# An antibody Fv against ribosomal protein bS6

The starting design is an antibody Fv that sits along a helix of bS6, a protein of the bacterial small ribosomal subunit.

Target sequence: MTKRRKKLKNYEVLTVFKASLDADEIDKNLSKIEENVNKFEGKIVKVEKIGRKKLAYDIQKFSDGYFVNQIVALPAEKVKEFRRMLKLNDNILRIMLLDITEKAAV

Starting design: VH: EVQLQQSGAELVRAGSSVKMSCKASGYTFTNYRMNWVKQRPGQGLEWIGYIIPDNGDTKYNEKFKGKTTLTVDKSSSTAYMQLRSLTSEDSAVYFCARSFSLYLGGVLGYWGQGTTLTVSS VL: DISMTQGTSSLSARLGDRVTISCRASQDIRKRLNWYQQKPDGTVSLLIYYANSLASGVPSRFSGSGSGTDYSLTISTLEQEDIATYFCQQDYSGPLTFGGGTKLEIK

Modelled complex:
Amino acid sequence: MTKRRKKLKNYEVLTVFKASLDADEIDKNLSKIEENVNKFEGKIVKVEKIGRKKLAYDIQKFSDGYFVNQIVALPAEKVKEFRRMLKLNDNILRIMLLDITEKAAV
Amino acid sequence: EVQLQQSGAELVRAGSSVKMSCKASGYTFTNYRMNWVKQRPGQGLEWIGYIIPDNGDTKYNEKFKGKTTLTVDKSSSTAYMQLRSLTSEDSAVYFCARSFSLYLGGVLGYWGQGTTLTVSS
Amino acid sequence: DISMTQGTSSLSARLGDRVTISCRASQDIRKRLNWYQQKPDGTVSLLIYYANSLASGVPSRFSGSGSGTDYSLTISTLEQEDIATYFCQQDYSGPLTFGGGTKLEIK
Repeated sequence: MTKRRKKLKNYEVLTVFKASLDADEIDKNLSKIEENVNKFEGKIVKVEKIGRKKLAYDIQKFSDGYFVNQIVALPAEKVKEFRRMLKLNDNILRIMLLDITEKAAV
Repeated sequence: EVQLQQSGAELVRAGSSVKMSCKASGYTFTNYRMNWVKQRPGQGLEWIGYIIPDNGDTKYNEKFKGKTTLTVDKSSSTAYMQLRSLTSEDSAVYFCARSFSLYLGGVLGYWGQGTTLTVSS
Repeated sequence: DISMTQGTSSLSARLGDRVTISCRASQDIRKRLNWYQQKPDGTVSLLIYYANSLASGVPSRFSGSGSGTDYSLTISTLEQEDIATYFCQQDYSGPLTFGGGTKLEIK
């Protein structure tokens, strides 16, 4: 059996967590995301814990959220499933996911 | 896939030293703590310590300070544990275990198969 | 050091039974509690982290619960492959410490 090379694309993923989570709970959720990225044969390229920020409008009765930005390398065919996994996480108020592969190439 | 391959069983005399290895593959070796855990026959697990492969920093369980030295070779993605002044109390299975994630360093996510050490008088 | 006590060192149950293994910490560990399975051949794997989060590839019949000082691991429907020794471990404060283990057998 010949192992096929994985073509990874870079994605910027902004995740807004419920402000009620403490630091340990944030780390637990980030660890779950990391586990799933590895399961999809991707990798975490960069992580920035931006921190607590006011939301432009309330989401699920939260006026603030905890913002984390990540650069994630994933096979393109796994992005839809990755997004769905994030949307199913009750601790995440909002996600924004952008393909930045072309930007990295410039 | 994360794999940790430990060196083979050791039979050594009391008073000597031994150095065992844990070769890592399937991930970026320098990103994650490597822990070591002792299990005596029919008994529980004891945490020995960890090493941060990127810079070589170590944290030891005070119980094992002076007994144990943890090192890494980044070029071969291999972690090492040396035990000195061996006694029968050091006879055990020793595991290497990589931390689960970049965030939960105290969760032992991936385990080697163990190295059996037998110390003879 | 935080001591971890598993009240039962050995447990026998029938296939299909619901099995619960308990673990108590000597102080509040704020859900920093992990569960490991050691198979009879000696291999160890992570089952549960952060009290109730299931590690990838672990069957859904396993679950964890608890907070403060009291935690438990539950197998909803015991299967033959679940014959193993189960250890709890805290990562709230160094040094990392383990419970004494609970050996699970099929009767």

Numbering runs sequentially along each chain. Binder residues carry VH or VL; all others are the target's. Every structure and change in binding here is computed, not measured.

CDR-H3, from VH F100 to VH L104, covers D27, L30, S31, E34 and E35 and reaches V47 on a neighbouring strand. VH Y32 hydrogen-bonds to E34. VL R30 and VL R32 form salt bridges with D22 and D24, while VL Y49 and CDR-L2 follow the helix from D24 to E35. Each candidate is built on the template, the best design so far, and compared with it.

## VH Y32→V/L102→A

Both old residues pack on E34 and hydrogen-bond to it, VH L102 through its backbone. This variant probably binds far worse, and the template stays. No reliable pose emerges. Shrinking both side chains may leave E34 poorly held, though their effects cannot be separated.

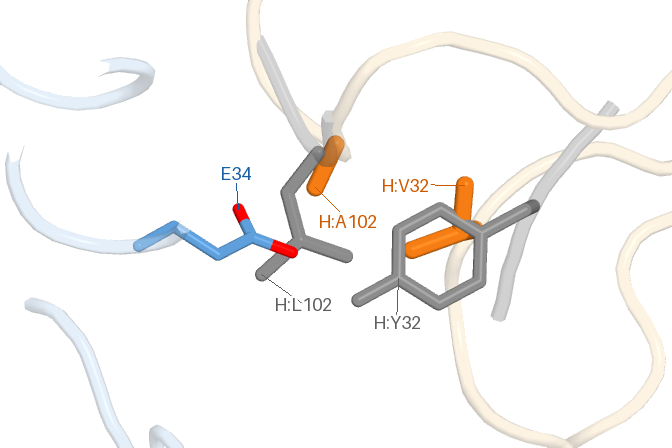
VH Y32→V/L102→A beside target E34, with old side chains gray, new ones orange and target residues blue. Each close-up shows one of several predicted models, with close polar atoms joined by dashes; a bond that most other predictions lack is treated as absent in the text.

## VL S56→M

VL S56, in CDR-L2, rests on E35 and makes a backbone hydrogen bond with it. The candidate is predicted to be a tighter binder and becomes the template.

Methionine keeps those contacts and extends to N36 and K39, so its long, flexible side chain probably covers surface that serine cannot reach. Elsewhere, VH Y103 gains a hydrogen bond to Q70 and VL Y49 one to E35, while VL L54 loses its backbone bond to K32.

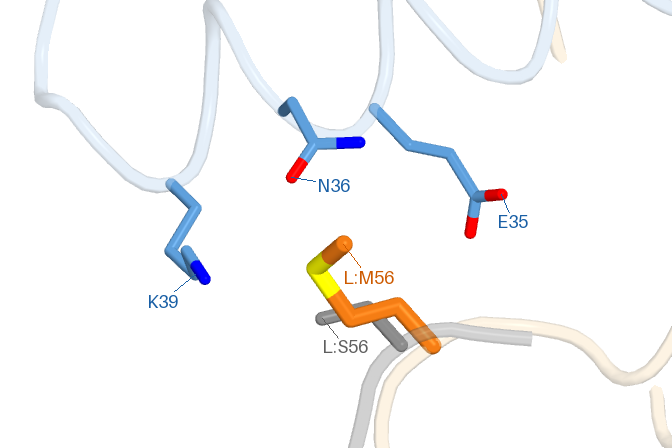
VL S56→M with target E35, N36 and K39.

## VH N31→P/L104→F

VH N31, in CDR-H1, has no lasting target contact, and VH L104 lies against D27 and S31. The swaps render the binder less potent in the prediction and are dropped.

The proline makes no steady contact, and the phenylalanine trades S31 for K28. VH L102 and VL R32 stop packing on E34 and D24, and the Q70 bond disappears. The larger ring may displace its neighbours, but proline could also distort CDR-H1.

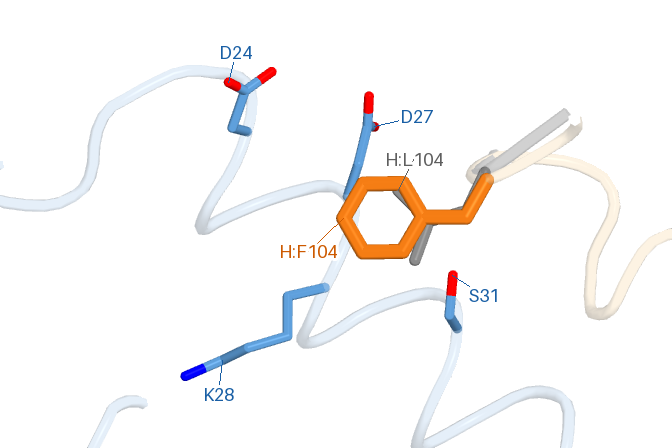
VH L104→F with target D24, D27, K28 and S31.

## VH N31→D/VL N52→D

Neither asparagine touches the target consistently. Relative to the template, the pair is predicted to favor complex formation, and both swaps are carried forward.

VH D31 only grazes K43, VL D52 has no steady partner, and VH T28 gains a hydrogen bond to K43. Added negative charge may suit the target's nearby lysines, but neither swap is tested alone.

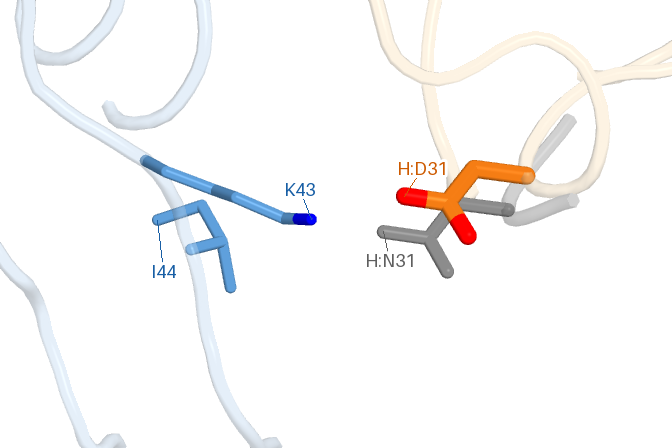
VH N31→D with target K43 and I44.

## VH Y103→V/VL Y50→W

VH Y103 packs on D27, L30 and V47 and bonds to Q70. VL Y50 lies over D24, E25 and K28. Adding these swaps should make binding weaker, so the template stands.

Valine touches D27, L30 and S31 but reaches neither V47 nor Q70. Tryptophan trades E25 for D27 and adds a backbone hydrogen bond with K28, which also pairs with VL D52. These gains apparently fail to offset the losses, which include the D22 salt bridge and packing by VH F100 on S31 and VH L102 on E34.

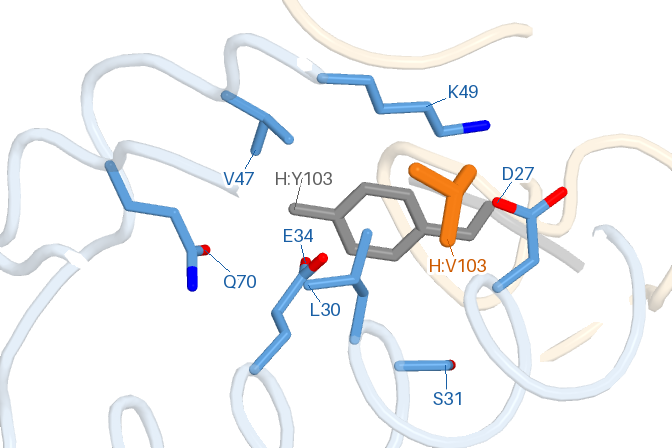
VH Y103→V with target D27, L30, S31, E34, V47, K49 and Q70.

## VL Y49→F/A55→L

VL Y49, a framework residue, packs on K28 and bonds to E35, which VL A55 only brushes. The variant probably binds about equally and is not kept.

Phenylalanine loses the hydrogen bond and shifts to K32, where VL L54 regains its backbone bond. The leucine at VL 55 still hardly meets E35. The tyrosine hydroxyl appears dispensable.

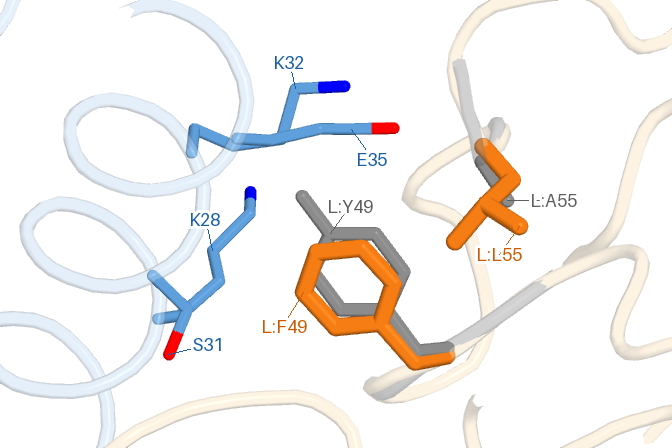
VL Y49→F/A55→L with target K28, S31, K32 and E35.

## VH F100→Y/Y103→D

VH F100 covers S31 and E35, while VH Y103 spans D27, L30, V47 and Q70. The result is modelled as a much looser binder and is set aside.

The new tyrosine bonds to E35 but leaves S31. The aspartate forms a salt bridge with target K49, yet loses V47 and Q70 and sits close to D27 and E34, where like charges probably repel. VL M56 also loses its E35 bond and N36 packing, despite new contacts from its neighbours.

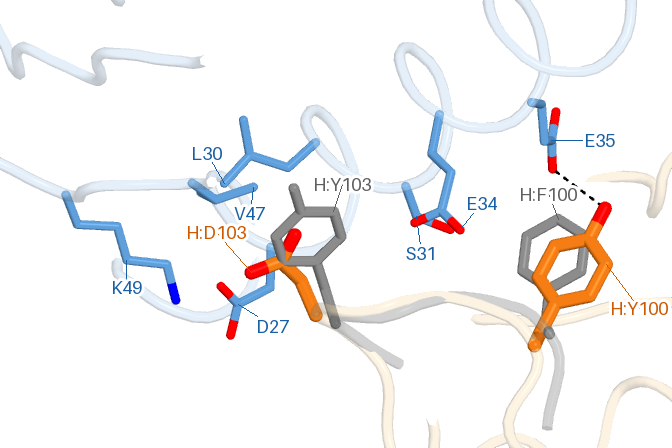
VH F100→Y/Y103→D with target D27, L30, S31, E34, E35, V47 and K49.

## VH L104→V/VL A55→L

VH L104 packs on D27 and S31, and VL A55 skims E35. These swaps are expected to make the binder less potent, and neither is retained.

Valine scarcely reaches D27 and S31, while the leucine at VL 55 adds no contact. Since VL A55→L was part of a neutral pair earlier, the shortened VH side chain is the likelier cause.

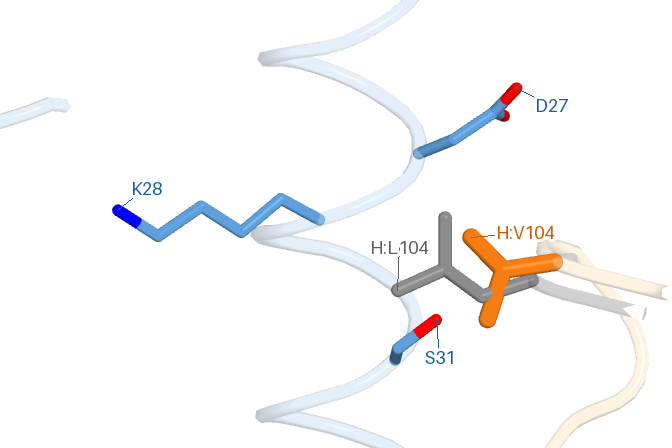
VH L104→V with target D27, K28 and S31.

## VL Y49→K

The tyrosine rests on K28 and bonds to E35. In the prediction, this swap strongly disfavors complex formation, and the template holds. No dependable pose is found. Lysine removes the ring and would put positive charge near K28 and K32, either of which could explain why it fares so differently from phenylalanine.

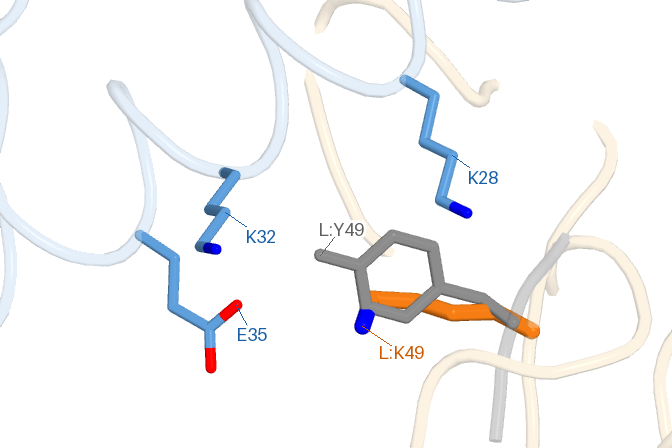
VL Y49→K with target K28, K32 and E35.

## VH L102→R

In the template, VH L102 packs on E34 and I44, with a backbone bond to E34. The swap should make binding much weaker and is discarded.

Arginine keeps the E34 contacts and adds a salt bridge, but leaves I44. The bonds from VH Y103 to Q70 and VL Y49 to E35 also vanish. An exposed ion pair seems a poor substitute for hydrophobic packing here.

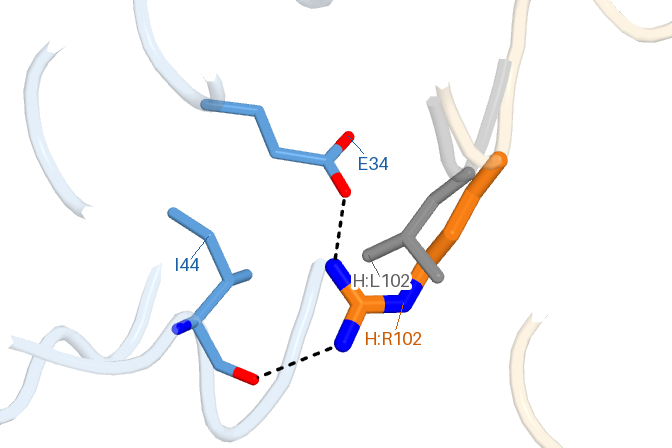
VH L102→R with target E34 and I44.

## VH F100→L/L102→V/Y103→V/VL M56→S

The three VH residues cover the middle of the helix and reach I44, V47 and Q70, while VL M56 covers E35, N36 and K39. This variant probably binds far worse and is not adopted. Its placement on the target is uncertain. Every swap shrinks a contacting side chain, so the cost may be cumulative.

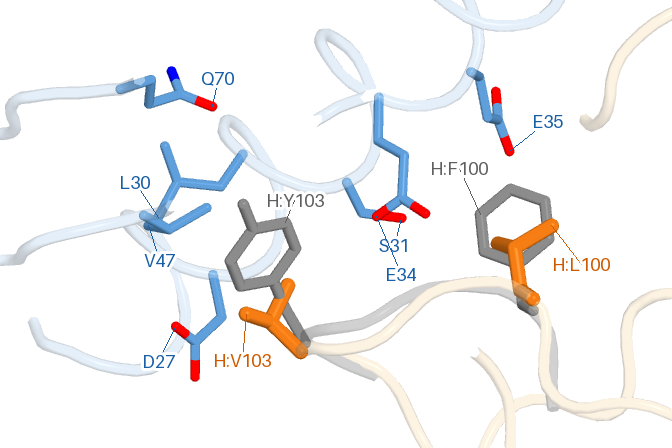
VH F100→L/Y103→V with target D27, L30, S31, E34, E35, V47 and Q70.

## VL Y50→F

VL Y50 packs on D24, E25 and K28. The candidate is predicted to bind about as tightly as the template, which stays in place. Phenylalanine keeps D24 and K28 but drops E25, and VL Y49 slips off K28. The ring seems to matter more than its hydroxyl.

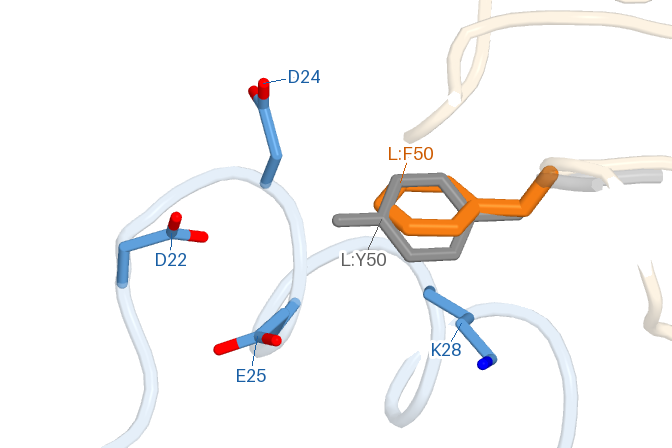
VL Y50→F with target D22, D24, E25 and K28.

## VL M56→K

VL M56 has a backbone bond with E35 and packs on E35, N36 and K39. The swap renders the binder far less potent in the model and is rejected.

Lysine keeps the E35 contacts and hydrogen-bonds to N36, but no longer packs on N36 or K39. It is about as long as methionine, so its positive charge near K39 is a plausible cause.

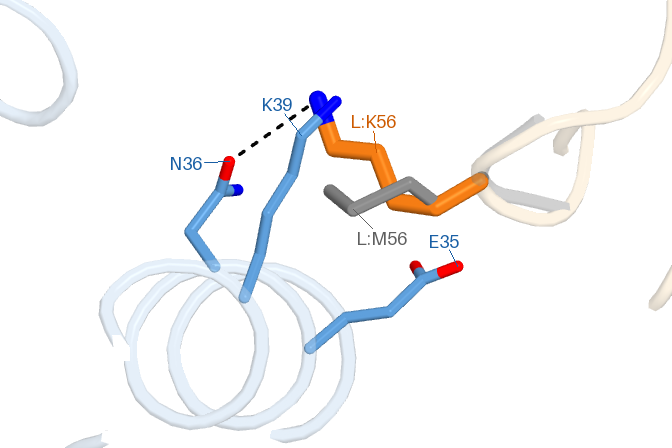
VL M56→K with target E35, N36 and K39.

## VH L102→V/Y103→V

VH L102 packs on E34 and I44, and VH Y103 extends past D27 and L30 to V47 and Q70. The pair is computed to disfavor complex formation, leaving the template unchanged.

The first valine retains only the backbone bond to E34, and the second only D27 and L30. Both appear too short to reach the strands beside the helix.

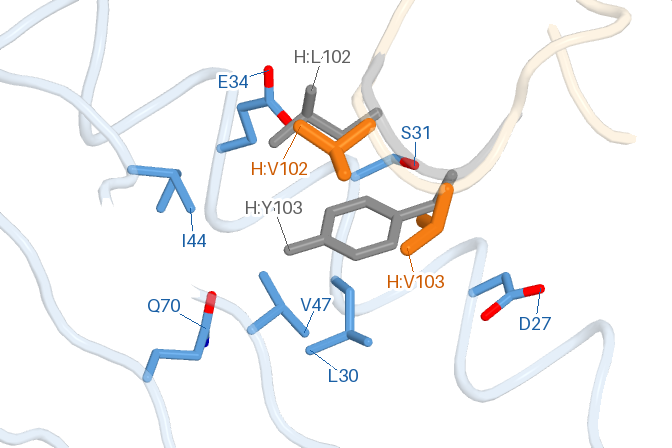
VH L102→V/Y103→V with target D27, L30, S31, E34, I44, V47 and Q70.

## VH D31→Q/L102→I/G105→R/VL Y49→F

VH D31 grazes K43, VH L102 holds E34 and I44, VH G105 has no steady contact, and VL Y49 meets K28 and E35. Together the swaps should make binding tighter, and this candidate becomes the template.

Glutamine hydrogen-bonds to the backbone of I44, while isoleucine keeps the I44 packing and the E34 backbone bond. Phenylalanine lies on K28 and K32, and arginine finds no lasting partner. VH L104 gains K28, and VH T28 releases K43. A firmer grip around I44 may help, but no single swap can be credited.

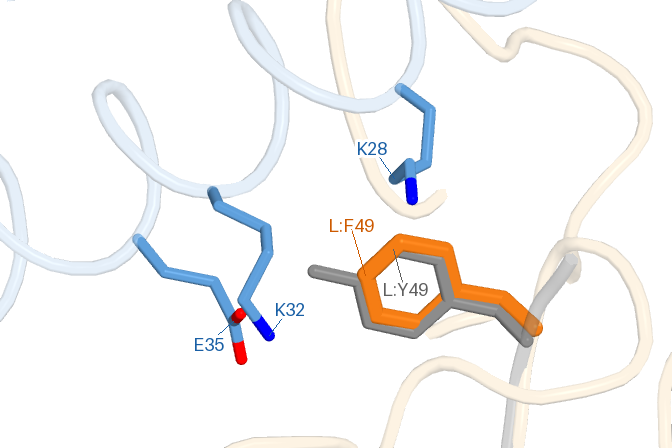
VL Y49→F with target K28, K32 and E35.

## VL F49→Y

VL F49 packs on K28 and K32. The variant probably binds about equally, so phenylalanine stays. Tyrosine restores the E35 bond and gives up K32, apparently an even trade. This suggests that the preceding gain comes from among the VH swaps.

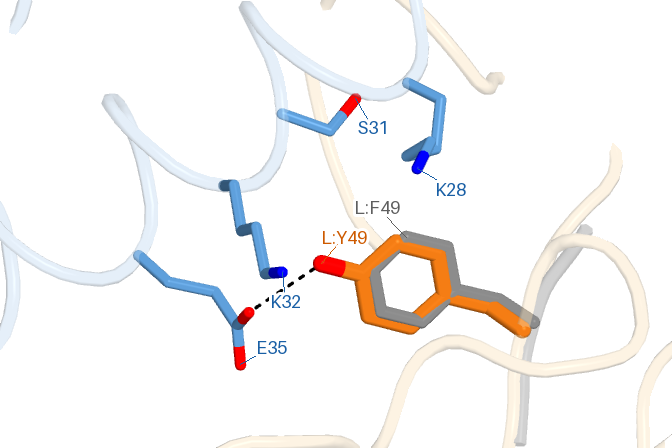
VL F49→Y with target K28, S31, K32 and E35.

## VH I102→R/Y103→W/VL L54→D/M56→K

VH I102 holds E34 and I44, and VH Y103 spans D27, L30, V47 and Q70. VL L54 brushes K32, while VL M56 covers E35, N36 and K39. The result is predicted to be a far looser binder and is not kept.

Arginine adds an E34 salt bridge and a bond to the I44 backbone, which VH Q31 loses. Tryptophan trades Q70 for target K49, aspartate makes no steady contact, and lysine bonds to N36. VL R32 stops packing on D24. The contacts alone do not explain so large a drop, but arginine at VH 102 and lysine at VL 56 each fared badly alone.

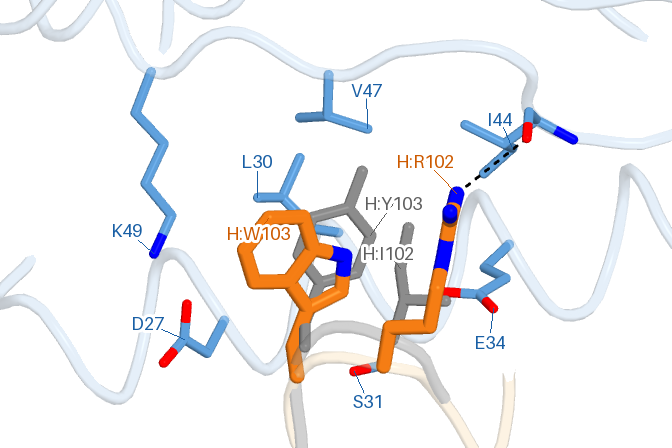
VH I102→R/Y103→W with target D27, L30, S31, E34, I44, V47 and K49.

## The best design and what bS6 wants

The best design carries VH N31→Q/L102→I/G105→R and VL Y49→F/N52→D/S56→M. It is predicted to bind far better than the start, with a confidently modelled interface.

Final design: VH: EVQLQQSGAELVRAGSSVKMSCKASGYTFTQYRMNWVKQRPGQGLEWIGYIIPDNGDTKYNEKFKGKTTLTVDKSSSTAYMQLRSLTSEDSAVYFCARSFSIYLRGVLGYWGQGTTLTVSS VL: DISMTQGTSSLSARLGDRVTISCRASQDIRKRLNWYQQKPDGTVSLLIFYADSLAMGVPSRFSGSGSGTDYSLTISTLEQEDIATYFCQQDYSGPLTFGGGTKLEIK

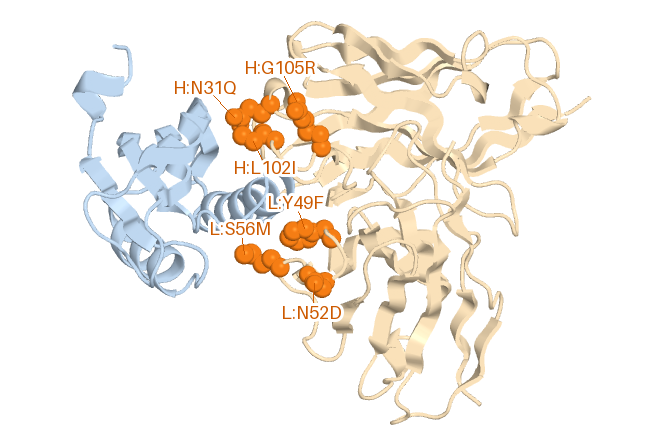
The final complex, with the target pale blue, the binder pale orange and side chains that differ from the start as orange spheres.

The predictions favor uncharged side chains that cover this highly charged helix and reach the strands beside it. CDR-H3 appears to carry the centre, with leucine or isoleucine at VH 102 against I44, tyrosine at VH 103 reaching V47 and Q70, and leucine at VH 104 over D27 and S31. Much of this evidence comes from combined swaps. VH Y32 and VH F100 remain in place, and VH Q31 adds a bond to the I44 backbone.

On VL, the predictions favor methionine at 56 and accept either tyrosine or phenylalanine at 49 and 50. The contacts of VL R30, VL R32 and VH S101 persist, though these residues are never varied.

The changes to avoid are shortening the CDR-H3 contact residues and introducing positive charge at VH 102, VL 49 or VL 56. Aspartate at VH 103 is also suspect. On this surface, a new salt bridge or hydrogen bond seldom makes up for lost packing in the predictions.